The target is a Streptomyces protein containing a peptidoglycan binding-like domain. Its site spans a helix, several strands and nearby loops, mixing aromatic, aliphatic and charged side chains.

Target sequence: MSIRSIRRVKGAMTIGALTAGLLGGAAVFASPAAAAYAGHCNVNQVTSVGVTPGYSITRPAYMSESGSRTANCWMDYGSRGFGVEWLQFTLNSCYGFDLATDGEFGSNTRTALASAQQQERITADGIYGTQSRQYLKFPRYREITGDRSGCESVD

Starting minibinder, 73 residues: MSFEKVKRIFEELLESKNLSPNEKKFAKAMISYIDSKAEEGGKDEDLAEIIIELAFFLDKLGLTEEYIEELEE

Predicted structure:
Amino acid sequence: MSIRSIRRVKGAMTIGALTAGLLGGAAVFASPAAAAYAGHCNVNQVTSVGVTPGYSITRPAYMSESGSRTANCWMDYGSRGFGVEWLQFTLNSCYGFDLATDGEFGSNTRTALASAQQQERITADGIYGTQSRQYLKFPRYREITGDRSGCESVD
Amino acid sequence: MSFEKVKRIFEELLESKNLSPNEKKFAKAMISYIDSKAEEGGKDEDLAEIIIELAFFLDKLGLTEEYIEELEE
């Protein structure tokens, strides 16, 4: 399968294929506050839903041990890993910051995230969660060619 | 592009590029994910998502130009 074929395949199945494990039909999570998220963001996830046709973005995501992925994840001061690296890359690429992409959510990352949140007119608490996933701009990429094409939010 | 070809590109990145510890963990996770999806029957939509994941990973690494011909076929 080539990148040129991706458009035909990605159609109606994109969200279902990526989220079928943890989010699809799952029971109510335990405590609303403590279990609002599936886990700490540790990978990224592609989506075309809510994105300009012909394009996809990728966002921080949680991958379980079984390989299920969901964008329903969080990061805060002290978080570590590739999800943090992707957030740092996103903040640099889409908001013009110059963070070290070291996967360490420290004061510089918190300040940059809060600034990006303020620019998007959401709660500027420096915590990556549901509002950040929905309203921040993420690196966007052309499905046909596979090359980077600016930044876009799902909303 | 095939599951085996995308997997081989992730393996090459692990072997020949100066990846950070987190980038290495991500690439290894993607290799396992690719194997798992190939075992499930190798659906075209899964492959399409994995190819786009590779494209974003290459973008983060600054390597898109080196691999653009392989991404296209």

All structures and effects here come from comparing computed models, and none is measured. Each variant mutates the binder and is judged against the reference, the best design so far, which is initially the starting sequence.

## Variant 1: positions 5 and 22

With arginine in place of Lys5 and phenylalanine in place of Asn22, predicted affinity is lower. Lys5 makes no steady contact, while Asn22 hydrogen-bonds to target Glu85. Phenylalanine cannot keep that bond, but neither mutation is isolated, and the variant has no reliable placement to inspect.

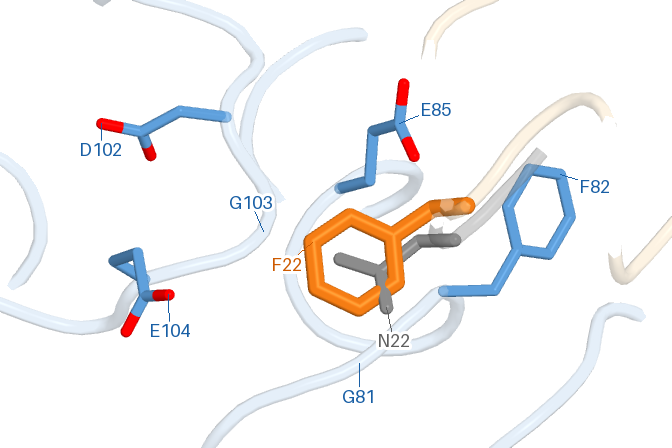
Phenylalanine (orange) in place of Asn22 (gray), with target residues including Gly81, Phe82 and Glu85 (blue). In every panel, a dashed line is a polar contact in that particular model; the text follows the consensus of the predictions, so the two can differ.

## Variant 2: positions 71 and 73

Valine in place of Leu71 and lysine in place of Glu73 are predicted to diminish binding. Neither original residue, near the binder's C-terminus, steadily touches the target, so contacts offer no explanation.

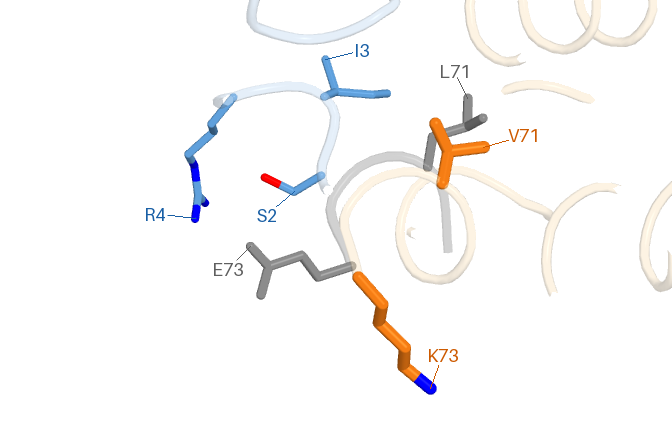
Both mutations, overlaid on the reference pose, with target Ser2, Ile3 and Arg4.

## Variant 3: positions 23, 26, 33 and 48

Alanine in place of Glu23, methionine in place of Phe26, phenylalanine in place of Tyr33 and leucine in place of Ala48 have a negative predicted effect. Phe26, on helix 2, lies against target Val43, Asn44 and Phe82. Losing its ring may loosen that packing, though the new arrangement is uncertain.

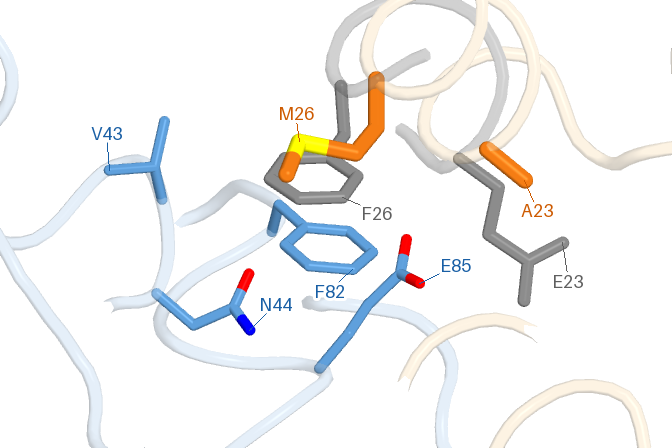
Methionine at 26 and alanine at 23, with target Val43, Asn44, Phe82 and Glu85.

## Variant 4: positions 20, 33, 45 and 60

With aspartate in place of Ser20, phenylalanine in place of Tyr33, lysine in place of Glu45 and glutamate in place of Lys60, predicted affinity is much lower. Lys60 forms a salt bridge with target Glu85, which Ser20 also grazes. Acids at both positions plausibly turn attraction into repulsion.

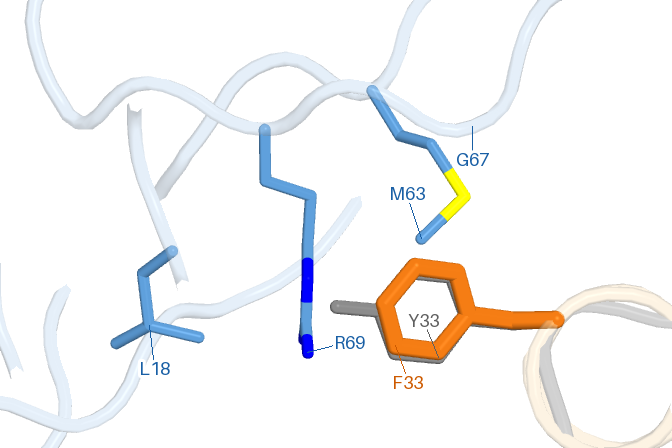
Phenylalanine at 33, overlaid on the reference pose, with target Met63, Gly67 and Arg69.

## Variant 5: positions 23 and 49

Leucine in place of Glu23 and lysine in place of Glu49 are predicted to be deleterious. The change removes a like charge beside target Glu85, and Glu49 only brushes target Val46, so the old contacts leave the loss unexplained.

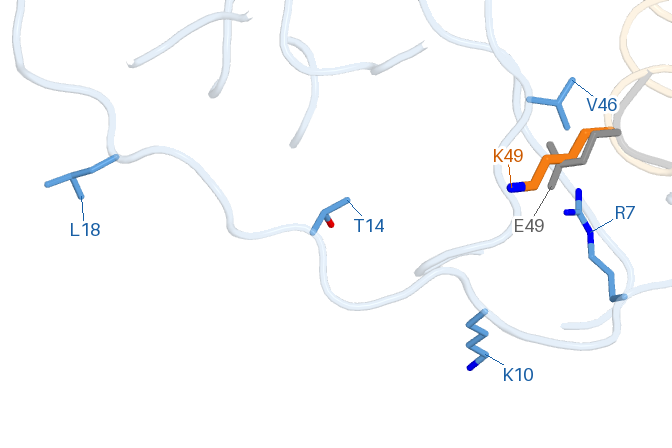
Lysine at 49, with target Lys10, Thr14 and Val46.

## Variant 6: positions 20, 26, 48 and 52

Threonine in place of Ser20, tyrosine in place of Phe26, phenylalanine in place of Ala48 and leucine in place of Ile52 are predicted to be about neutral. Thr20 and Tyr26 gain hydrogen bonds to target Glu85 and Asn44, respectively. Phe48 and Leu52 reach target Glu143, but position 52 loses target Tyr141. Gains and losses may cancel, and the starting design remains the reference.

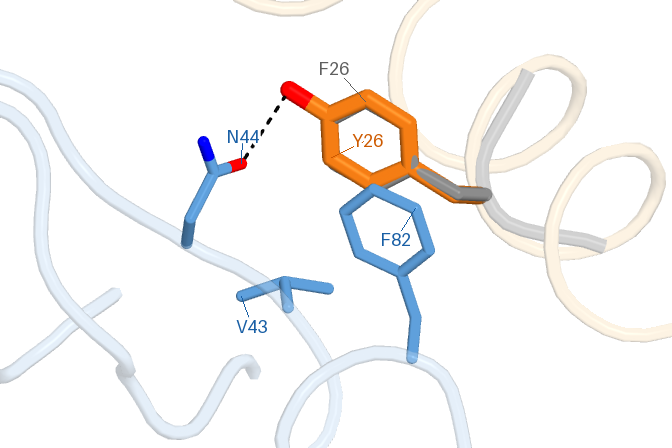
Tyrosine at 26, with target Val43, Asn44 and Phe82.

## Variant 7: positions 23 and 45

Given tyrosine in place of Glu23 and alanine in place of Glu45, the binder is predicted to bind more weakly. Glu45 has no steady partner, and removing the acid near target Glu85 again brings no net benefit. The cause is unclear.

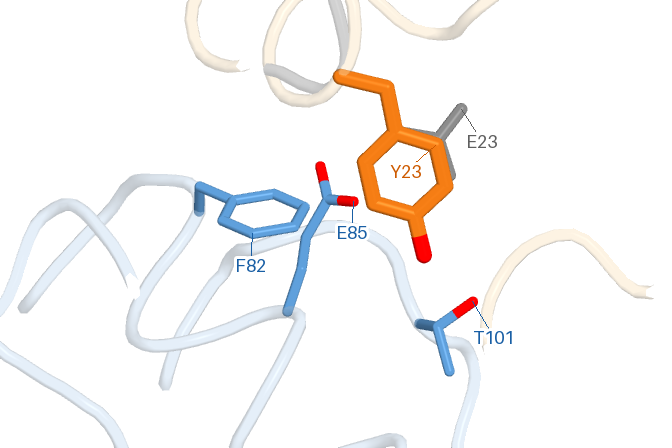
Tyrosine at 23, overlaid on the reference pose, with target Phe82, Glu85 and Thr101.

## Variant 8: positions 53 and 56

Alanine in place of Glu53 and leucine in place of Phe56 are predicted to diminish binding sharply. From helix 3, Glu53 pairs with target Arg69 and hydrogen-bonds to the backbone of target Val46, while Phe56 rests among target Thr58, Trp86 and Tyr141. Alanine can make neither polar link, a likely cost, although leucine may contribute too.

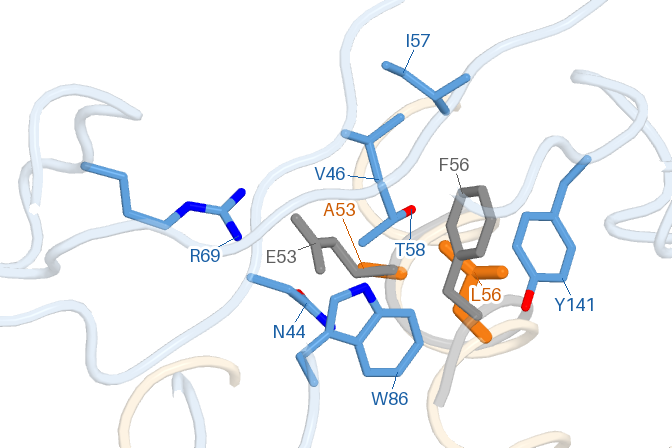
Leucine at 56 and alanine at 53, with target Val46, Arg69, Trp86 and Tyr141.

## Variant 9: positions 20, 26, 52 and 59

Arginine in place of Ser20, serine in place of Phe26, leucine in place of Ile52 and glutamate in place of Asp59 have a strongly negative predicted effect. Serine probably cannot cover target Val43 and Phe82 as a ring does. Lengthening Asp59 might also disturb its salt bridge with target Arg148.

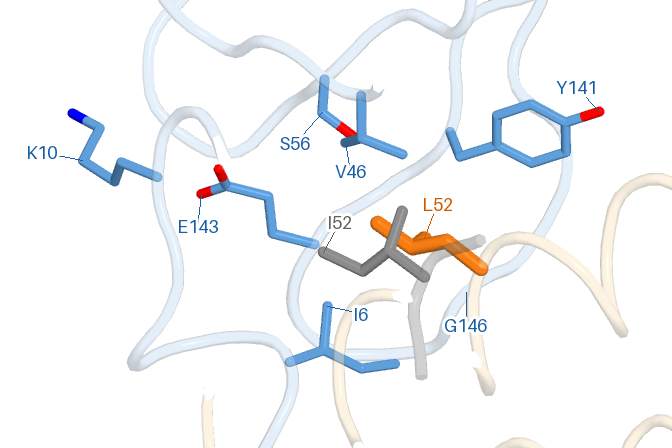
Leucine at 52, with target Val46, Tyr141 and Glu143.

## Variant 10: positions 20 and 56

With arginine in place of both Ser20 and Phe56, predicted affinity is lower. The complex cannot be modelled with confidence, but a long, charged side chain may be costly to bury beside target Trp86 and Tyr141, where Phe56 sits.

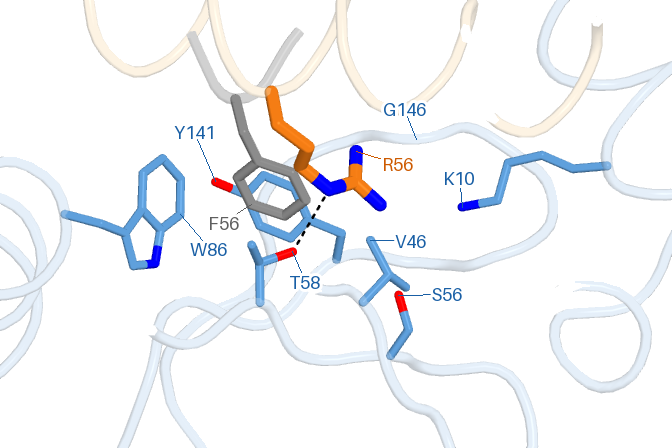
Arginine at 56, with target Thr58, Trp86 and Tyr141.

## Variant 11: positions 22, 47, 53 and 68

Glutamine in place of Asn22, methionine in place of both Leu47 and Glu53, and valine in place of Ile68 are predicted to be deleterious. Leu47 and Ile68 lack steady target contacts. As in variant 8, losing the salt bridge from Glu53 to target Arg69 is a plausible cause.

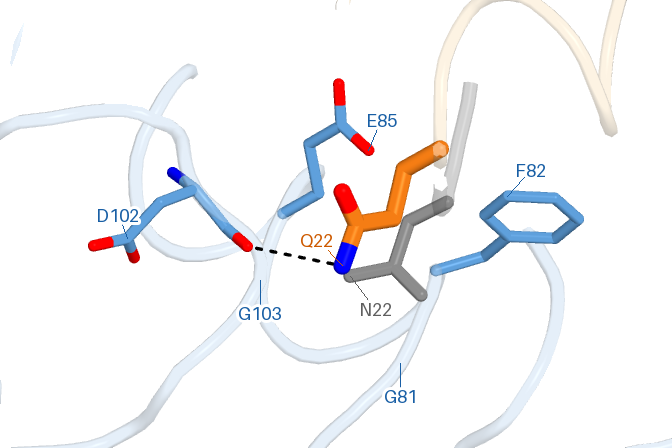
Glutamine at 22, with target Gly81, Phe82 and Glu85.

## Variant 12: positions 23, 45, 48 and 55

With methionine in place of Glu23, leucine in place of Glu45 and phenylalanine in place of both Ala48 and Ala55, the binder is predicted to bind far more weakly. Ala55 already skims target Gly146, so a ring there could crowd the loop, though no dependable model confirms this.

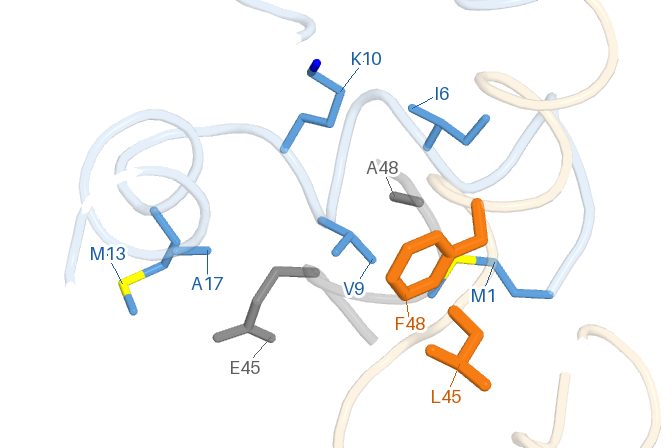
Phenylalanine at 48 and leucine at 45, overlaid on the reference pose, with target Ile6, Lys10 and Met13.

## Variant 13: positions 49 and 71

For phenylalanine in place of Glu49 and methionine in place of Leu71, the predicted effect is negative. The faint contact between Glu49 and target Val46 is too little to account for it.

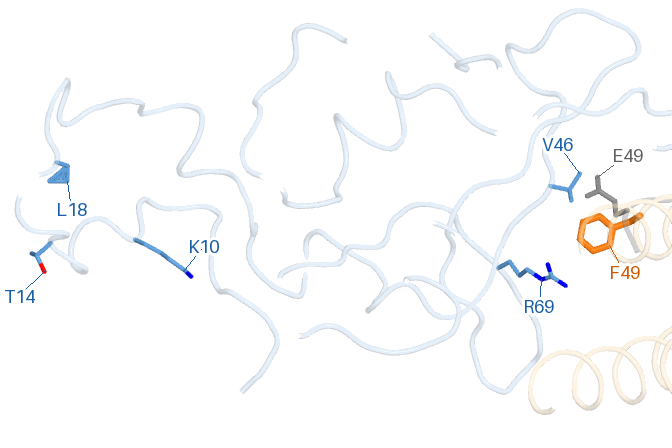
Phenylalanine at 49, with target Thr14, Val46 and Arg69.

## Variant 14: positions 23 and 60

Phenylalanine in place of Glu23 and proline in place of Lys60 are predicted to diminish binding. Lys60 lies along target Phe82 and Trp86 and pairs with target Glu85. Proline lacks its reach and charge, and may also distort helix 3.

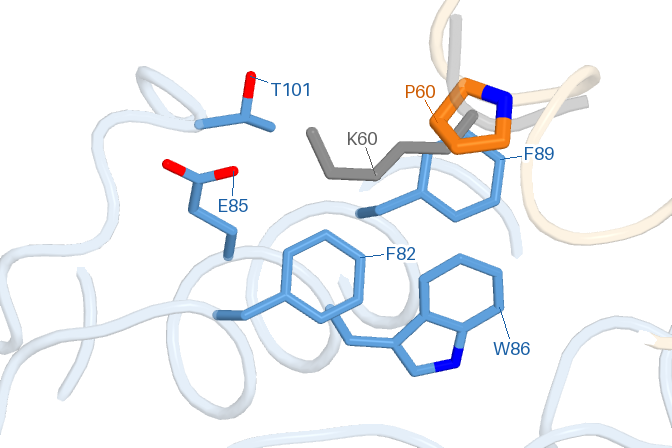
Proline at 60, with target Phe82, Glu85 and Trp86.

## Variant 15: positions 26 and 52

With tyrosine in place of Phe26 and methionine in place of Ile52, predicted affinity is higher. Tyr26 stays against target Val43 and Phe82. Met52 reaches target Glu143 while keeping target Val46 and, unlike the leucine in variant 6, target Tyr141. Its flexible, unbranched chain may fit better, though neither mutation is tested alone. Despite some lost contacts at binder Tyr33 and Glu53, this variant becomes the reference.

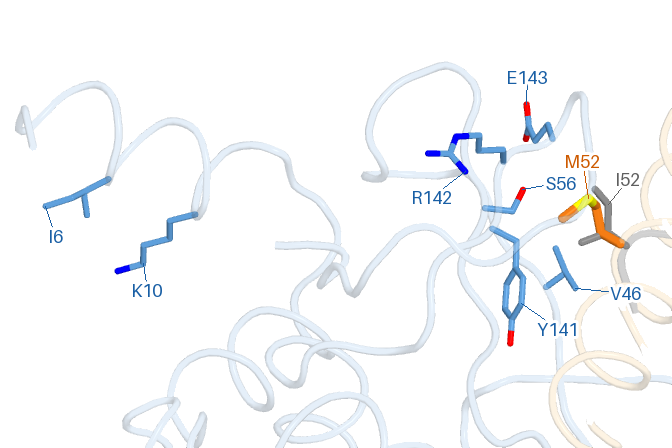
Methionine at 52, with target Val46, Tyr141 and Glu143.

## Variant 16: positions 26, 30, 52 and 72

Tryptophan in place of Tyr26, alanine in place of Met30, phenylalanine in place of Met52 and lysine in place of Glu72 are predicted to be highly deleterious. The placement is uncertain, but bulkier rings at 26 and 52 may fit poorly against target Phe82 and Tyr141, respectively. The contact between Glu72 and target Thr145 may also suffer. Variant 15 remains the reference.

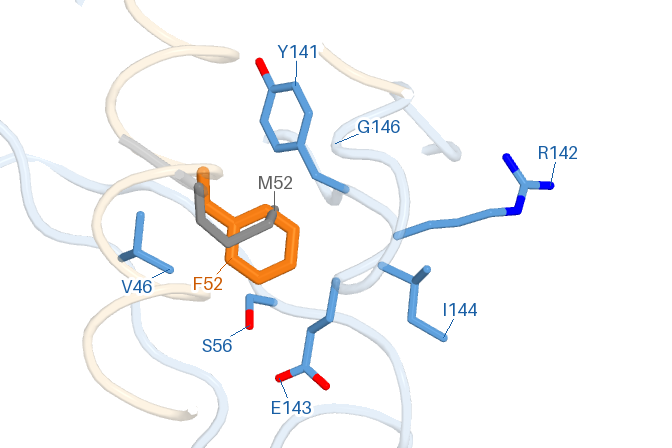
Phenylalanine at 52, with target Val46, Tyr141 and Glu143.

## Variant 17: positions 16, 22, 36 and 56

Asparagine in place of Ser16, phenylalanine in place of Asn22, arginine in place of Ser36 and serine in place of Phe56 are predicted to boost binding greatly. Phe22 gives up the hydrogen bond to target Glu85 but spreads across target Arg80, Gly81, Phe82 and Gly103, where glycines can let a ring approach the backbone. Ser56 keeps contact with target Trp86 and Tyr141 and adds a hydrogen bond to target Thr58. Arg36 only grazes target Ser66 and Gly67, and Asn16 has no steady partner.

Phe22 also appears in variant 1, where predicted affinity falls, so its value may depend on the accompanying mutations. All four are carried forward together.

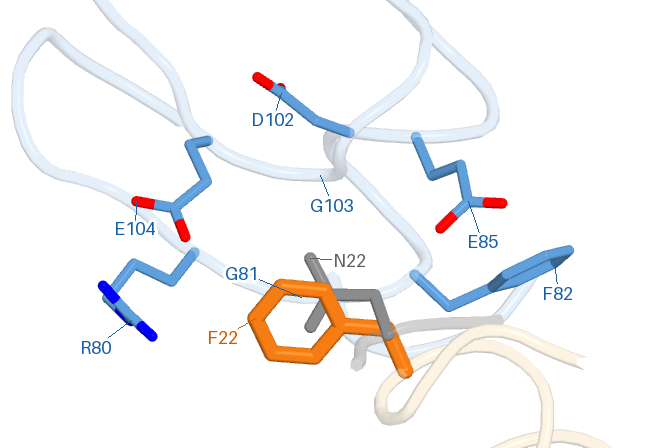
Phenylalanine at 22, with target Arg80, Gly81, Phe82 and Gly103.

## What the predictions favor

Variant 17, which inherits Tyr26 and Met52, is the best overall and is predicted to bind far more tightly than the starting design.

Final sequence: MSFEKVKRIFEELLENKNLSPFEKKYAKAMISYIDRKAEEGGKDEDLAEIIMELASFLDKLGLTEEYIEELEE

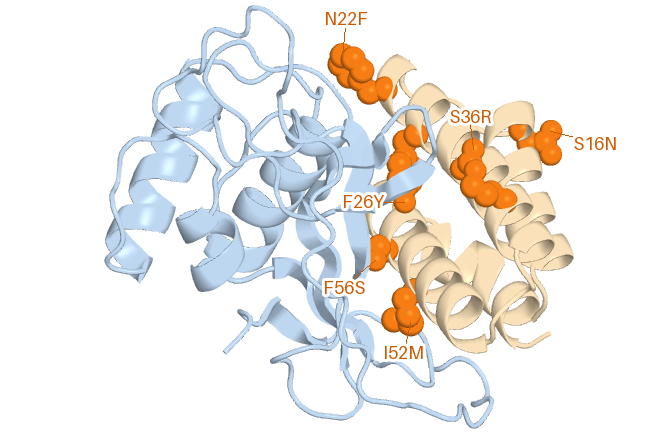
The final complex, with the target pale blue, the binder pale orange and the mutated side chains as orange spheres.

Binder helices 2 and 3 carry the modelled interface. Because mutations always come in groups, the preferences at single positions are inferences. On helix 2, the predictions favor aromatic rings: Phe22 and Tyr26 around target Phe82, and Tyr33 against target Met63 and Arg69. On helix 3, they favor flexible Met52 against target Val46 and Tyr141, small Ala55 beside target Gly146, and Phe57 on target Phe82. Position 56 needs no ring, since serine can hydrogen-bond to target Thr58.

The predictions also favor keeping the salt bridges from binder Glu53, Asp59 and Lys60 to target Arg69, Arg148 and Glu85, respectively. They argue against disrupting those pairs, against methionine, serine or tryptophan at 26, and against leucine or arginine at 56. Even Glu23 appears worth keeping despite the like charge nearby, as every variant that replaces it has lower predicted affinity.